# Fitting a nanobody to a helical face of RidA

How do you cover an oily patch of protein when there are charges mixed into it? That was the problem on the enamine deaminase RidA from Actinomycetes. The site was mostly helical, with leucines, alanines and aromatic rings alongside an aspartate and a glutamate. The structures and effects on binding you will meet here were all computed, and none has been tested by experiment.

Here is the target: MPTTETSGTTRINPSSWNLALGFDQAQLRPAPTRLLTCAGQGSVDRDGRLVHEGDVTAQIALAVENVEDLLHRAGMDLGDVLQLTVHATDVDAVLAGYGLIAERFAPATPPATLVGVARLAVPGMLVEITATAGR

And here is the starting nanobody: QVQLQESGGGLVQAGGSLRLSCAGSGRMDDIFAMAWFRQAPGKEREFVSSIFLIDGFRVYRDSVKGRFTIARDNAANAVYLQMNSLKPEDTAVYYCAAIESIGGAPYWGQGTQVTVSS

Modelled complex:
């Protein structure tokens, strides 16, 4: 029987336009032994209250911090994220700040989707980030 | 409309350096990133480097990381690509791009030729 050594991620990009934005179209990773699924994370404090009202950049930053906190509590880090979904009430505003997301997840650059929604469940929330992760 | 003009290309020996410039004009308000792409004869246009305009985060294709540096002028309408340790495989027409939307066509410049001889 052939012996196959498992090694990092195979990145799949049929074209290169997405690379300019710091995400891969697909990633093929070895099957994780532990899978973490996260609820959407937004700009809320420990009591679930919105913070940074009206400030999309600060909301992005705290949403990523809240994702990272879940990962750390699971013994993982941002490099273990397999896929991101970003929900925005103003797609253009979040897109303009997307470098903040791309920077935190570099160099892993997981596949990502950004979609617009009419509103998010927490009043005043402008962005919500949902991650799945695996190690 | 957004208009982009590249400059700084030329002929250089392997191991040498060039600095490309891209001047932007027109309606730049909705541009959130600027980038360099390149196209060698008979090949598809490929990503080289980009910079996000709000936070300055920079992205590089792996084959140029450590050799190329993207930077922007504080005036916000110009970007540069410093290319060091050039190799013959870097020979291409280099295009500046201004990115307004995900998945849509960027605004493109007309390109500047870079030729690296061995």
């Amino acid at each position: 029987m052939p012996t196959t050594e498992t090694s990092g991620t195979t990145r799949i990009n049929p074209s290169s336009w997405n690379l300019a934005l710091g995400f891969d179209q697909a990633q093929l990773r070895p099957a994780p032994t532990r899978l973490l699924t996260c609820a959407g994370q937004g700009s809320v404090d420990r009591d679930g209250r919105l913070v940074h009202e009206g400030d999309v950049t600060a909301q992005i930053a705290l949403a990523v911090e809240n994702v990272e906190d879940l990962l750390h509590r699971a013994g993982m880090d941002l490099g273990d994220v397999l896929q991101l979904t970003v929900h925005a009430t103003d797609v253009d505003a979040v897109l303009a700040g997307y470098g903040l997301i791309a920077e935190r997840f570099a160099p892993a650059t997981p596949p990502a989707t950004l979609v617009g929604v009419a509103r998010l469940a927490v009043p005043g929330m402008l962005v919500e980030i949902t991650a799945t992760a695996g190690r | 409309q957004v208009q982009l003009q590249e400059s700084g290309g030329g002929l250089v020996q392997a191991g040498g350096s060039l600095r490309l410039s891209c001047a932007g004009s027109g309606r730049m308000d909705d541009i959130f990133a600027m980038a360099w792409f390149r196209q060698a004869p008979g090949k598809e246009r490929e990503f080289v480097s980009s910079i996000f305009l709000i936070d300055g985060f920079r992205v590089y294709r792996d084959s140029v990381k450590g050799r190329f540096t993207i930077a922007r002028d504080n005036a916000a309408n110009a970007v540069y690509l410093q290319m060091n340790s050039l190799k013959p495989e870097d020979t291409a027409v280099y295009y500046c791009a201004a990115i307004e939307s995900i998945g849509g066509a960027p605004y493109w410049g007309q390109g500047t030729q870079v030729t690296v001889s061995s």

Numbering runs straight along each chain, without an antibody scheme, and every edit was to the binder.

At the start, the binder's framework residues Phe37 and Phe47 covered the target's stretch from Ser16 to Ala20. In CDR2, Ser50 hydrogen-bonded to the backbone of target Ala20, while Phe52 and Phe57 lay along the helix carrying the target's Gly99. Phe32 in CDR1 and the CDR3 isoleucines at 99 and 102 gathered around target Leu21.

## 1. Positions 52 and 100

We began with phenylalanine 52 to histidine and glutamate 100 to methionine, a pair predicted to bind far more loosely than the starting design. Phe52 had nestled among the target's Leu21, Tyr98, Gly99 and Ala102, whereas CDR3's Glu100 only brushed the target. No reliable complex emerged, so I can only suggest that histidine was too polar for that niche.

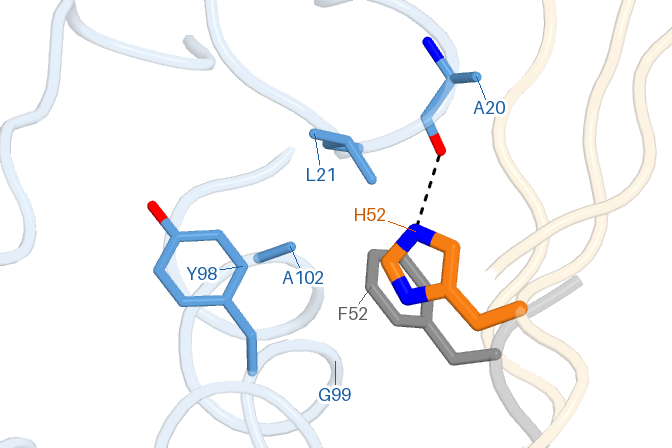
Phenylalanine 52 to histidine near target Leu21 and Tyr98, with the old side chain gray, the new one orange and target residues blue. These views use one predicted model apiece and draw its polar contacts as dashes; the text goes by what most predictions agree on, which may be fewer bonds.

## 2. Positions 32 and 55

If tested, phenylalanine 32 to tyrosine with aspartate 55 to serine should come out behind the best design so far. Tyrosine kept the ring's contacts with target Leu21, Leu95 and Ala96. In CDR2, serine removed a negative charge near target Glu103 but surrendered a hydrogen bond to target Leu100's backbone. That loss, or a hydroxyl among nonpolar neighbors, could have been the cost.

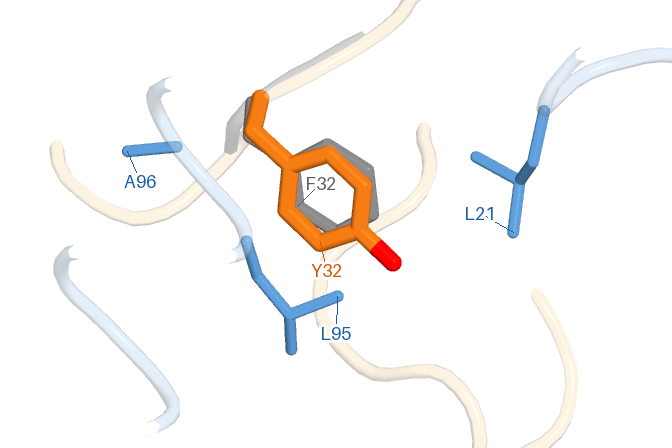
Phenylalanine 32 to tyrosine beside target Leu21, Leu95 and Ala96.

## 3. Positions 59, 99 and 103

Valine 59 to alanine, isoleucine 99 to arginine and glycine 103 to aspartate appeared to compromise binding in the model. Positions 59 and 103 had been marginal. Arg99 gave up isoleucine's contact with target Leu21, and the binder's Ile102 lost target Trp17 and Leu21. Charged groups may have suited this greasy corner poorly.

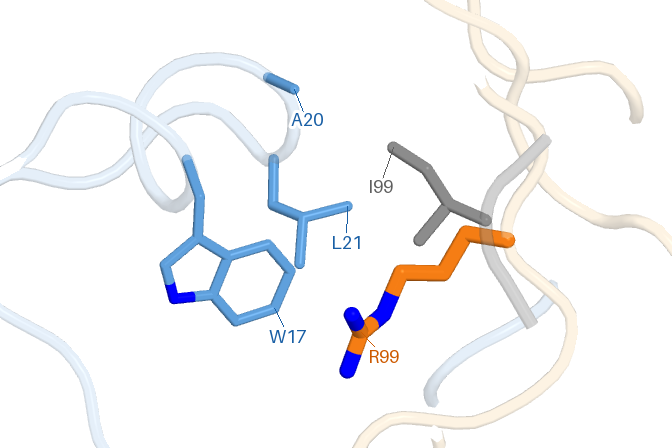
Isoleucine 99 to arginine near target Trp17, Ala20 and Leu21.

## 4. Positions 32, 50 and 52

Taken together, phenylalanine 32 to alanine, serine 50 to tyrosine and phenylalanine 52 to glutamate were predicted to disfavor binding strongly. The model found no convincing placement. Removing a ring, crowding target Ala20 and putting a charge beside target Leu21 were all plausible causes.

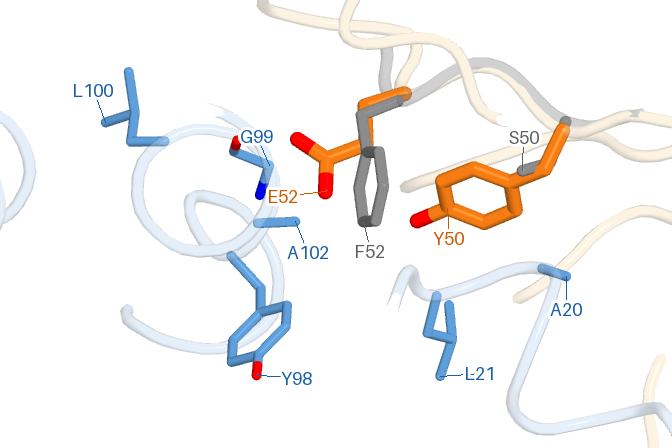
Phenylalanine 52 to glutamate and serine 50 to tyrosine, laid onto the earlier complex near target Ala20, Leu21 and Tyr98.

## 5. Positions 54, 102 and 106

The design with isoleucine 54 to glycine, isoleucine 102 to arginine and proline 106 to isoleucine was predicted to bind more tightly than the best design so far. Arg102 traded nonpolar contacts for a salt bridge with target Asp92, and the binder's Ser101 settled against target Asp92 and Leu95. Gly54 largely let go of target Ala96, and position 106 remained out of contact. I would infer that CDR3 had found a better seat. All three edits were carried forward.

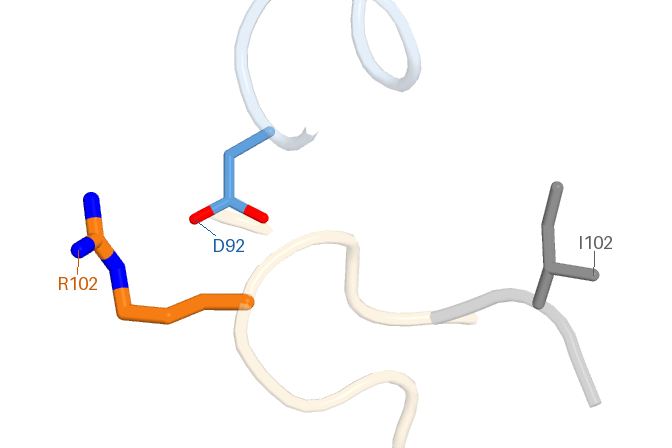
Isoleucine 102 to arginine beside target Asp92, with the old binder laid onto the new complex.

## 6. Positions 55 and 100

Aspartate 55 to serine with glutamate 100 to serine gave tighter predicted binding than the best design so far. Ser55 again exchanged a hydrogen bond for relief from the charge of target Glu103. Position 100 made no lasting contact either way, but the binder's Ser101 reached target Ala96, and Gly103 gained a backbone hydrogen bond to target Asp92. Shedding acids near an acidic surface may have helped, though Ser55 had fared differently in design 2, with other companions. Both edits stayed.

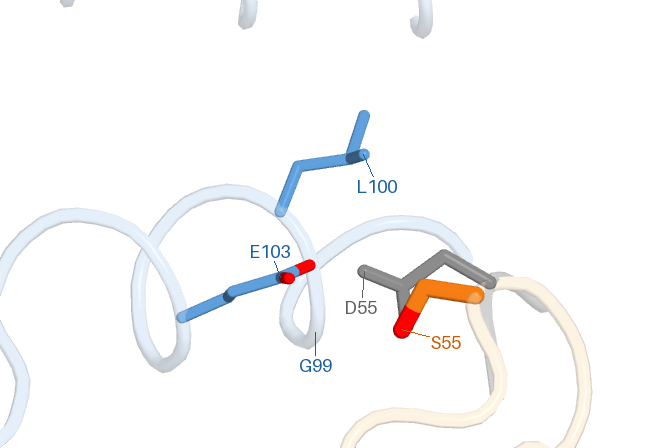
Aspartate 55 to serine near target Gly99, Leu100 and Glu103.

## 7. Positions 52 and 101

Put to the test, phenylalanine 52 to valine with serine 101 to tryptophan should fall far behind the best design so far. Valine only grazed target Leu21, and tryptophan kept none of serine's contacts. The whole binder shifted, pulling its Phe32 off target Leu95 and Ala96. Perhaps one side chain was too small and the other too large.

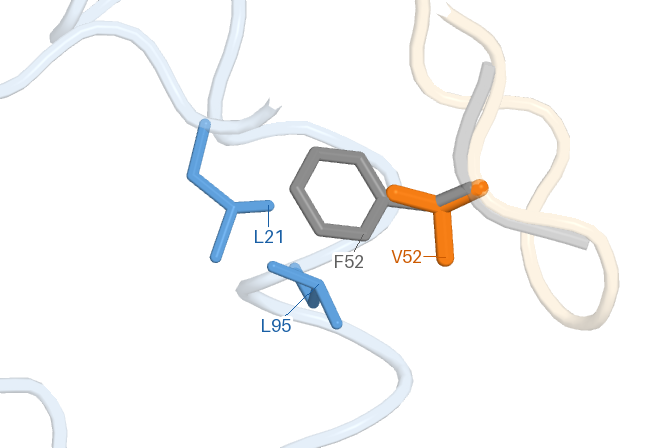
Phenylalanine 52 to valine near target Leu21 and Leu95, with the old binder laid onto the new complex.

## 8. Positions 99 and 103

In the model, isoleucine 99 to phenylalanine with glycine 103 to alanine appeared to boost binding. The ring spanned target Ala20 as well as Leu21. The binder's Ile106 now met target Trp17, and framework Arg45 made a backbone hydrogen bond with target Ser16. Broader nonpolar coverage presumably outweighed the loss of position 103's hydrogen bond and of contacts with target Ala96. This became the best design so far.

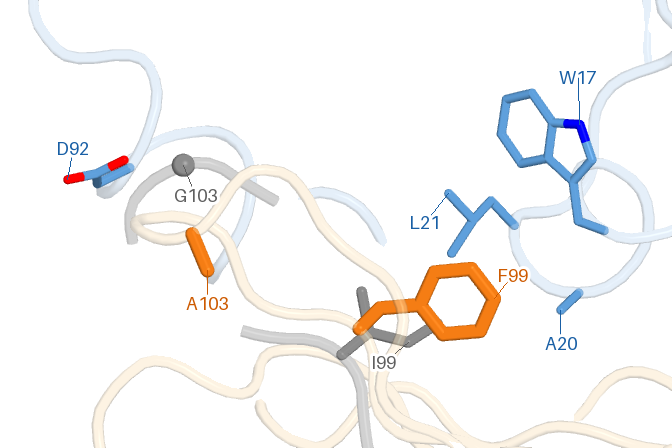
Isoleucine 99 to phenylalanine and glycine 103 to alanine, with target Ala20, Leu21 and Asp92.

## 9. Positions 33 and 58

As a pair, alanine 33 to valine and arginine 58 to alanine were predicted to be binding-neutral. Val33 in CDR1 leaned more fully on target Leu21, position 58 stayed clear of the target, and the binder's Arg45 lost its hydrogen bond. Gain and loss may have cancelled, and neither edit was kept.

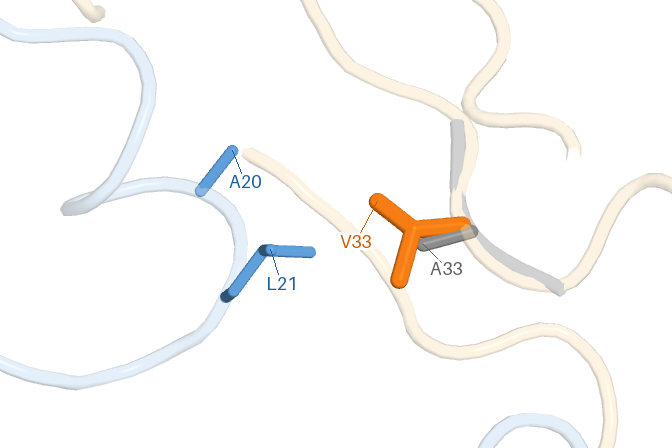
Alanine 33 to valine beside target Ala20 and Leu21.

## 10. Positions 30 and 102

The design with aspartate 30 to serine and arginine 102 to lysine was expected to bind about as tightly as the best design so far. Position 30 sat outside the interface. Arg102 by now only skimmed target Asp92, and lysine restored the salt bridge. With no net gain, that ion pair looked like a modest contributor, and the edits were set aside.

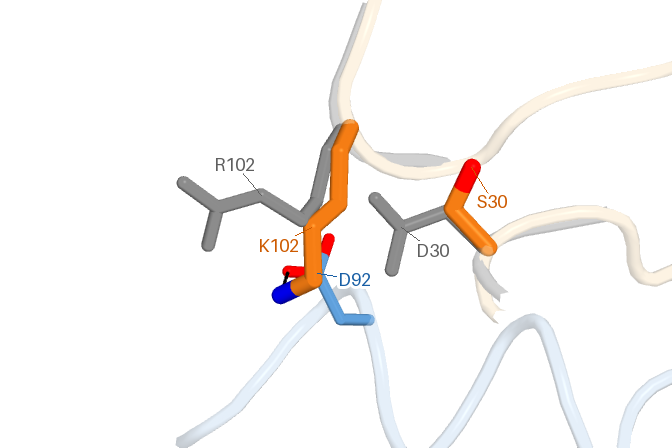
Arginine 102 to lysine and aspartate 30 to serine, shown with target Asp92.

## 11. Positions 57 and 101

Phenylalanine 57 to arginine with serine 101 to tyrosine was modeled as binding much more loosely than the best design so far. Arg57 formed a salt bridge with target Glu103 but abandoned target Ala102 and Ala106. Tyr101 kept serine's partners and added target Ala96. Either the charge pair was a poor substitute for the ring, or tyrosine's bulk strained CDR3.

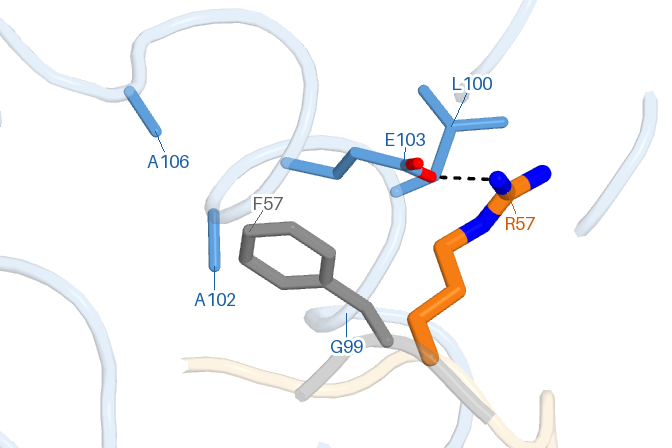
Phenylalanine 57 to arginine near target Ala102, Glu103 and Ala106.

## 12. Positions 52, 101 and 106

If measured, phenylalanine 52 to tryptophan, serine 101 to glutamate and isoleucine 106 to tyrosine should together trail the best design so far by a wide margin. Trp52 lost target Ala102, while Glu101 left target Leu95 and brought its negative charge up to target Asp92. Repulsion was a likely burden, despite a new hydrogen bond from Tyr106 to target Trp17's backbone.

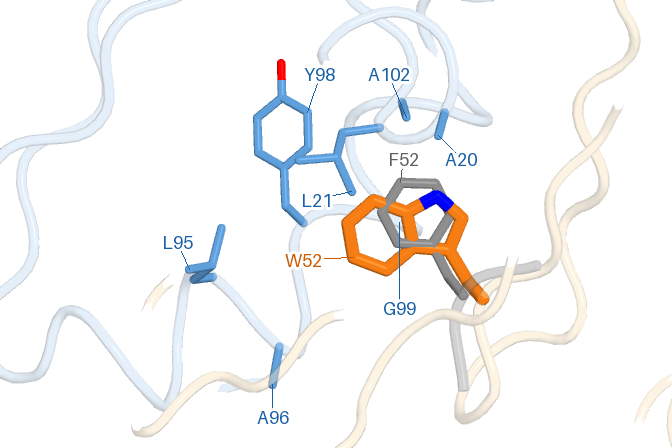
Phenylalanine 52 to tryptophan among target Leu21, Tyr98, Gly99 and Ala102.

## 13. Positions 32, 55 and 101

Computationally, phenylalanine 32 to histidine, serine 55 to tyrosine and serine 101 to arginine appeared to compromise binding severely. His32 lost target Leu21, although Tyr55 gained a hydrogen bond to target Glu103. Arg101 touched target Asp92 without forming a salt bridge. So an opposite charge did not rescue this design, hinting that size mattered at 101.

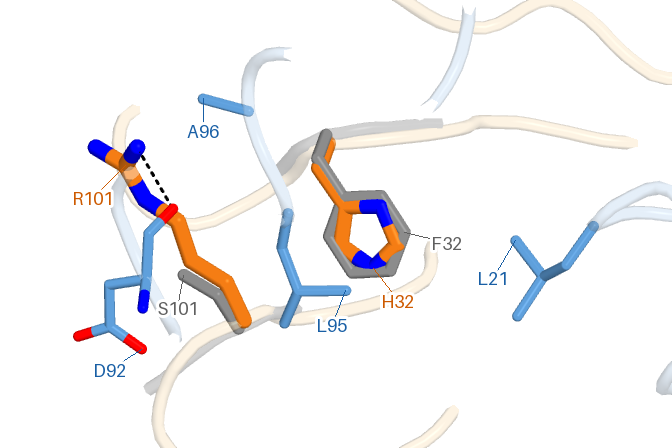
Serine 101 to arginine and phenylalanine 32 to histidine near target Leu21, Asp92 and Leu95.

## 14. Positions 32, 50 and 57

Combined, phenylalanine 32 to leucine, serine 50 to glycine and phenylalanine 57 to valine were predicted to disfavor binding heavily. Every side chain shrank. Leu32 no longer reached target Leu21, Gly50 lost the hydrogen bond to target Ala20, and Val57 kept only target Glu103. The binder's Phe37 also left target Ala20. Staying nonpolar at 32 and 57 was apparently not enough amid these losses.

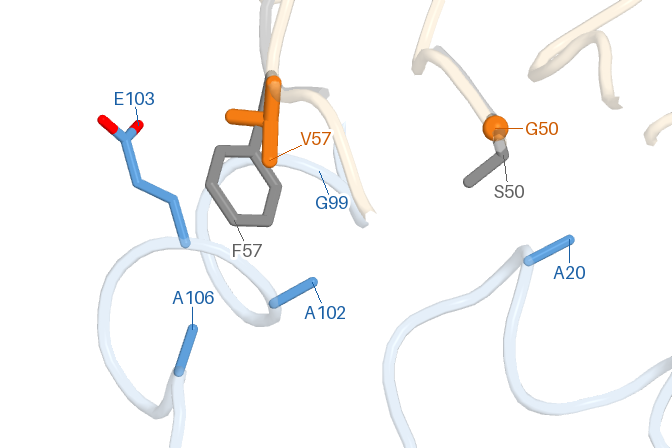
Phenylalanine 57 to valine and serine 50 to glycine, with target Ala20, Ala102, Glu103 and Ala106.

## 15. Positions 52 and 55

The design with phenylalanine 52 to asparagine and serine 55 to glutamate was predicted to bind less tightly than the best design so far. The new side chains hydrogen-bonded to the target's backbone, at Ala96 and Gly99 respectively. But Asn52 retained only target Tyr98 from the ring's neighbors, and those polar bonds seemingly could not repay the lost packing.

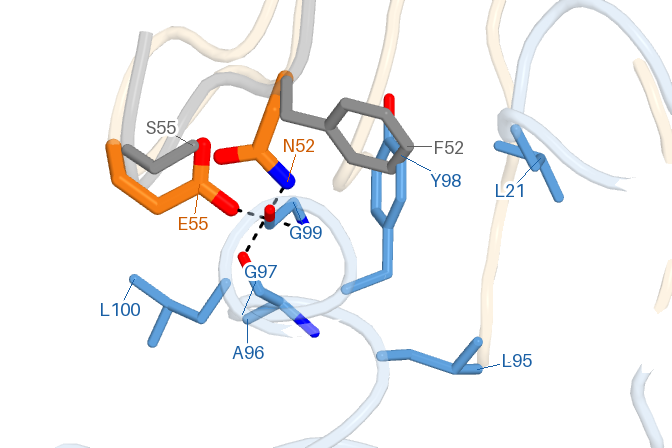
Phenylalanine 52 to asparagine and serine 55 to glutamate near target Ala96, Tyr98 and Gly99.

## 16. Positions 50, 99 and 101

Serine 50 to glycine, phenylalanine 99 to isoleucine and serine 101 to asparagine gave far looser computed binding than the best design so far. The binder's positions 37, 50 and 99 all lost target Ala20. Asn101 added a hydrogen bond to target Asp92's backbone, but uncovering that alanine plausibly cost more.

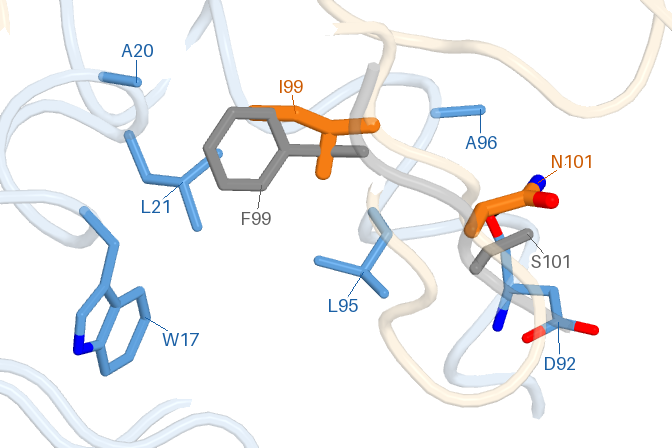
Serine 101 to asparagine and phenylalanine 99 to isoleucine, with target Ala20, Leu21 and Asp92.

## What this target wants

The overall best was design 8, with a confidently modeled interface and much stronger predicted binding than the start. It carried Gly54, Ser55, Phe99, Ser100, Arg102, Ala103 and Ile106.

Here is its sequence: QVQLQESGGGLVQAGGSLRLSCAGSGRMDDIFAMAWFRQAPGKEREFVSSIFLGSGFRVYRDSVKGRFTIARDNAANAVYLQMNSLKPEDTAVYYCAAFSSRAGAIYWGQGTQVTVSS

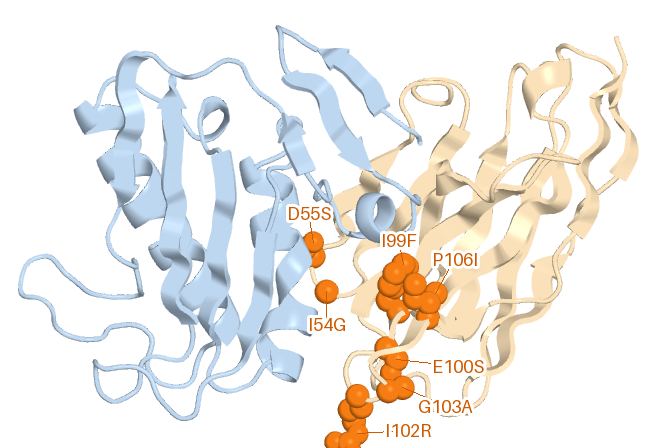
The final complex, with the target pale blue, the binder pale orange and side chains changed from the start as orange spheres.

No edit was tried alone, so what I leave you with is a pattern. The predictions favored phenylalanines at binder positions 32, 52 and 99 around target Leu21, and another at 57 over target Ala102 and Ala106. The binder's Phe37, Arg45, Phe47 and Ile106 completed the coverage of target Ser16 to Ala20.

They also favored small serines at binder position 50, hydrogen-bonded to target Ala20, and at 101, against target Asp92 and Leu95. Either arginine or lysine served at binder position 102.

On these predictions, avoid enlarging Ser101, replacing Ser50 or bringing acids near the target's Asp92 and Glu103. Above all, be wary of trading a well-seated ring for a hydrogen bond or a salt bridge.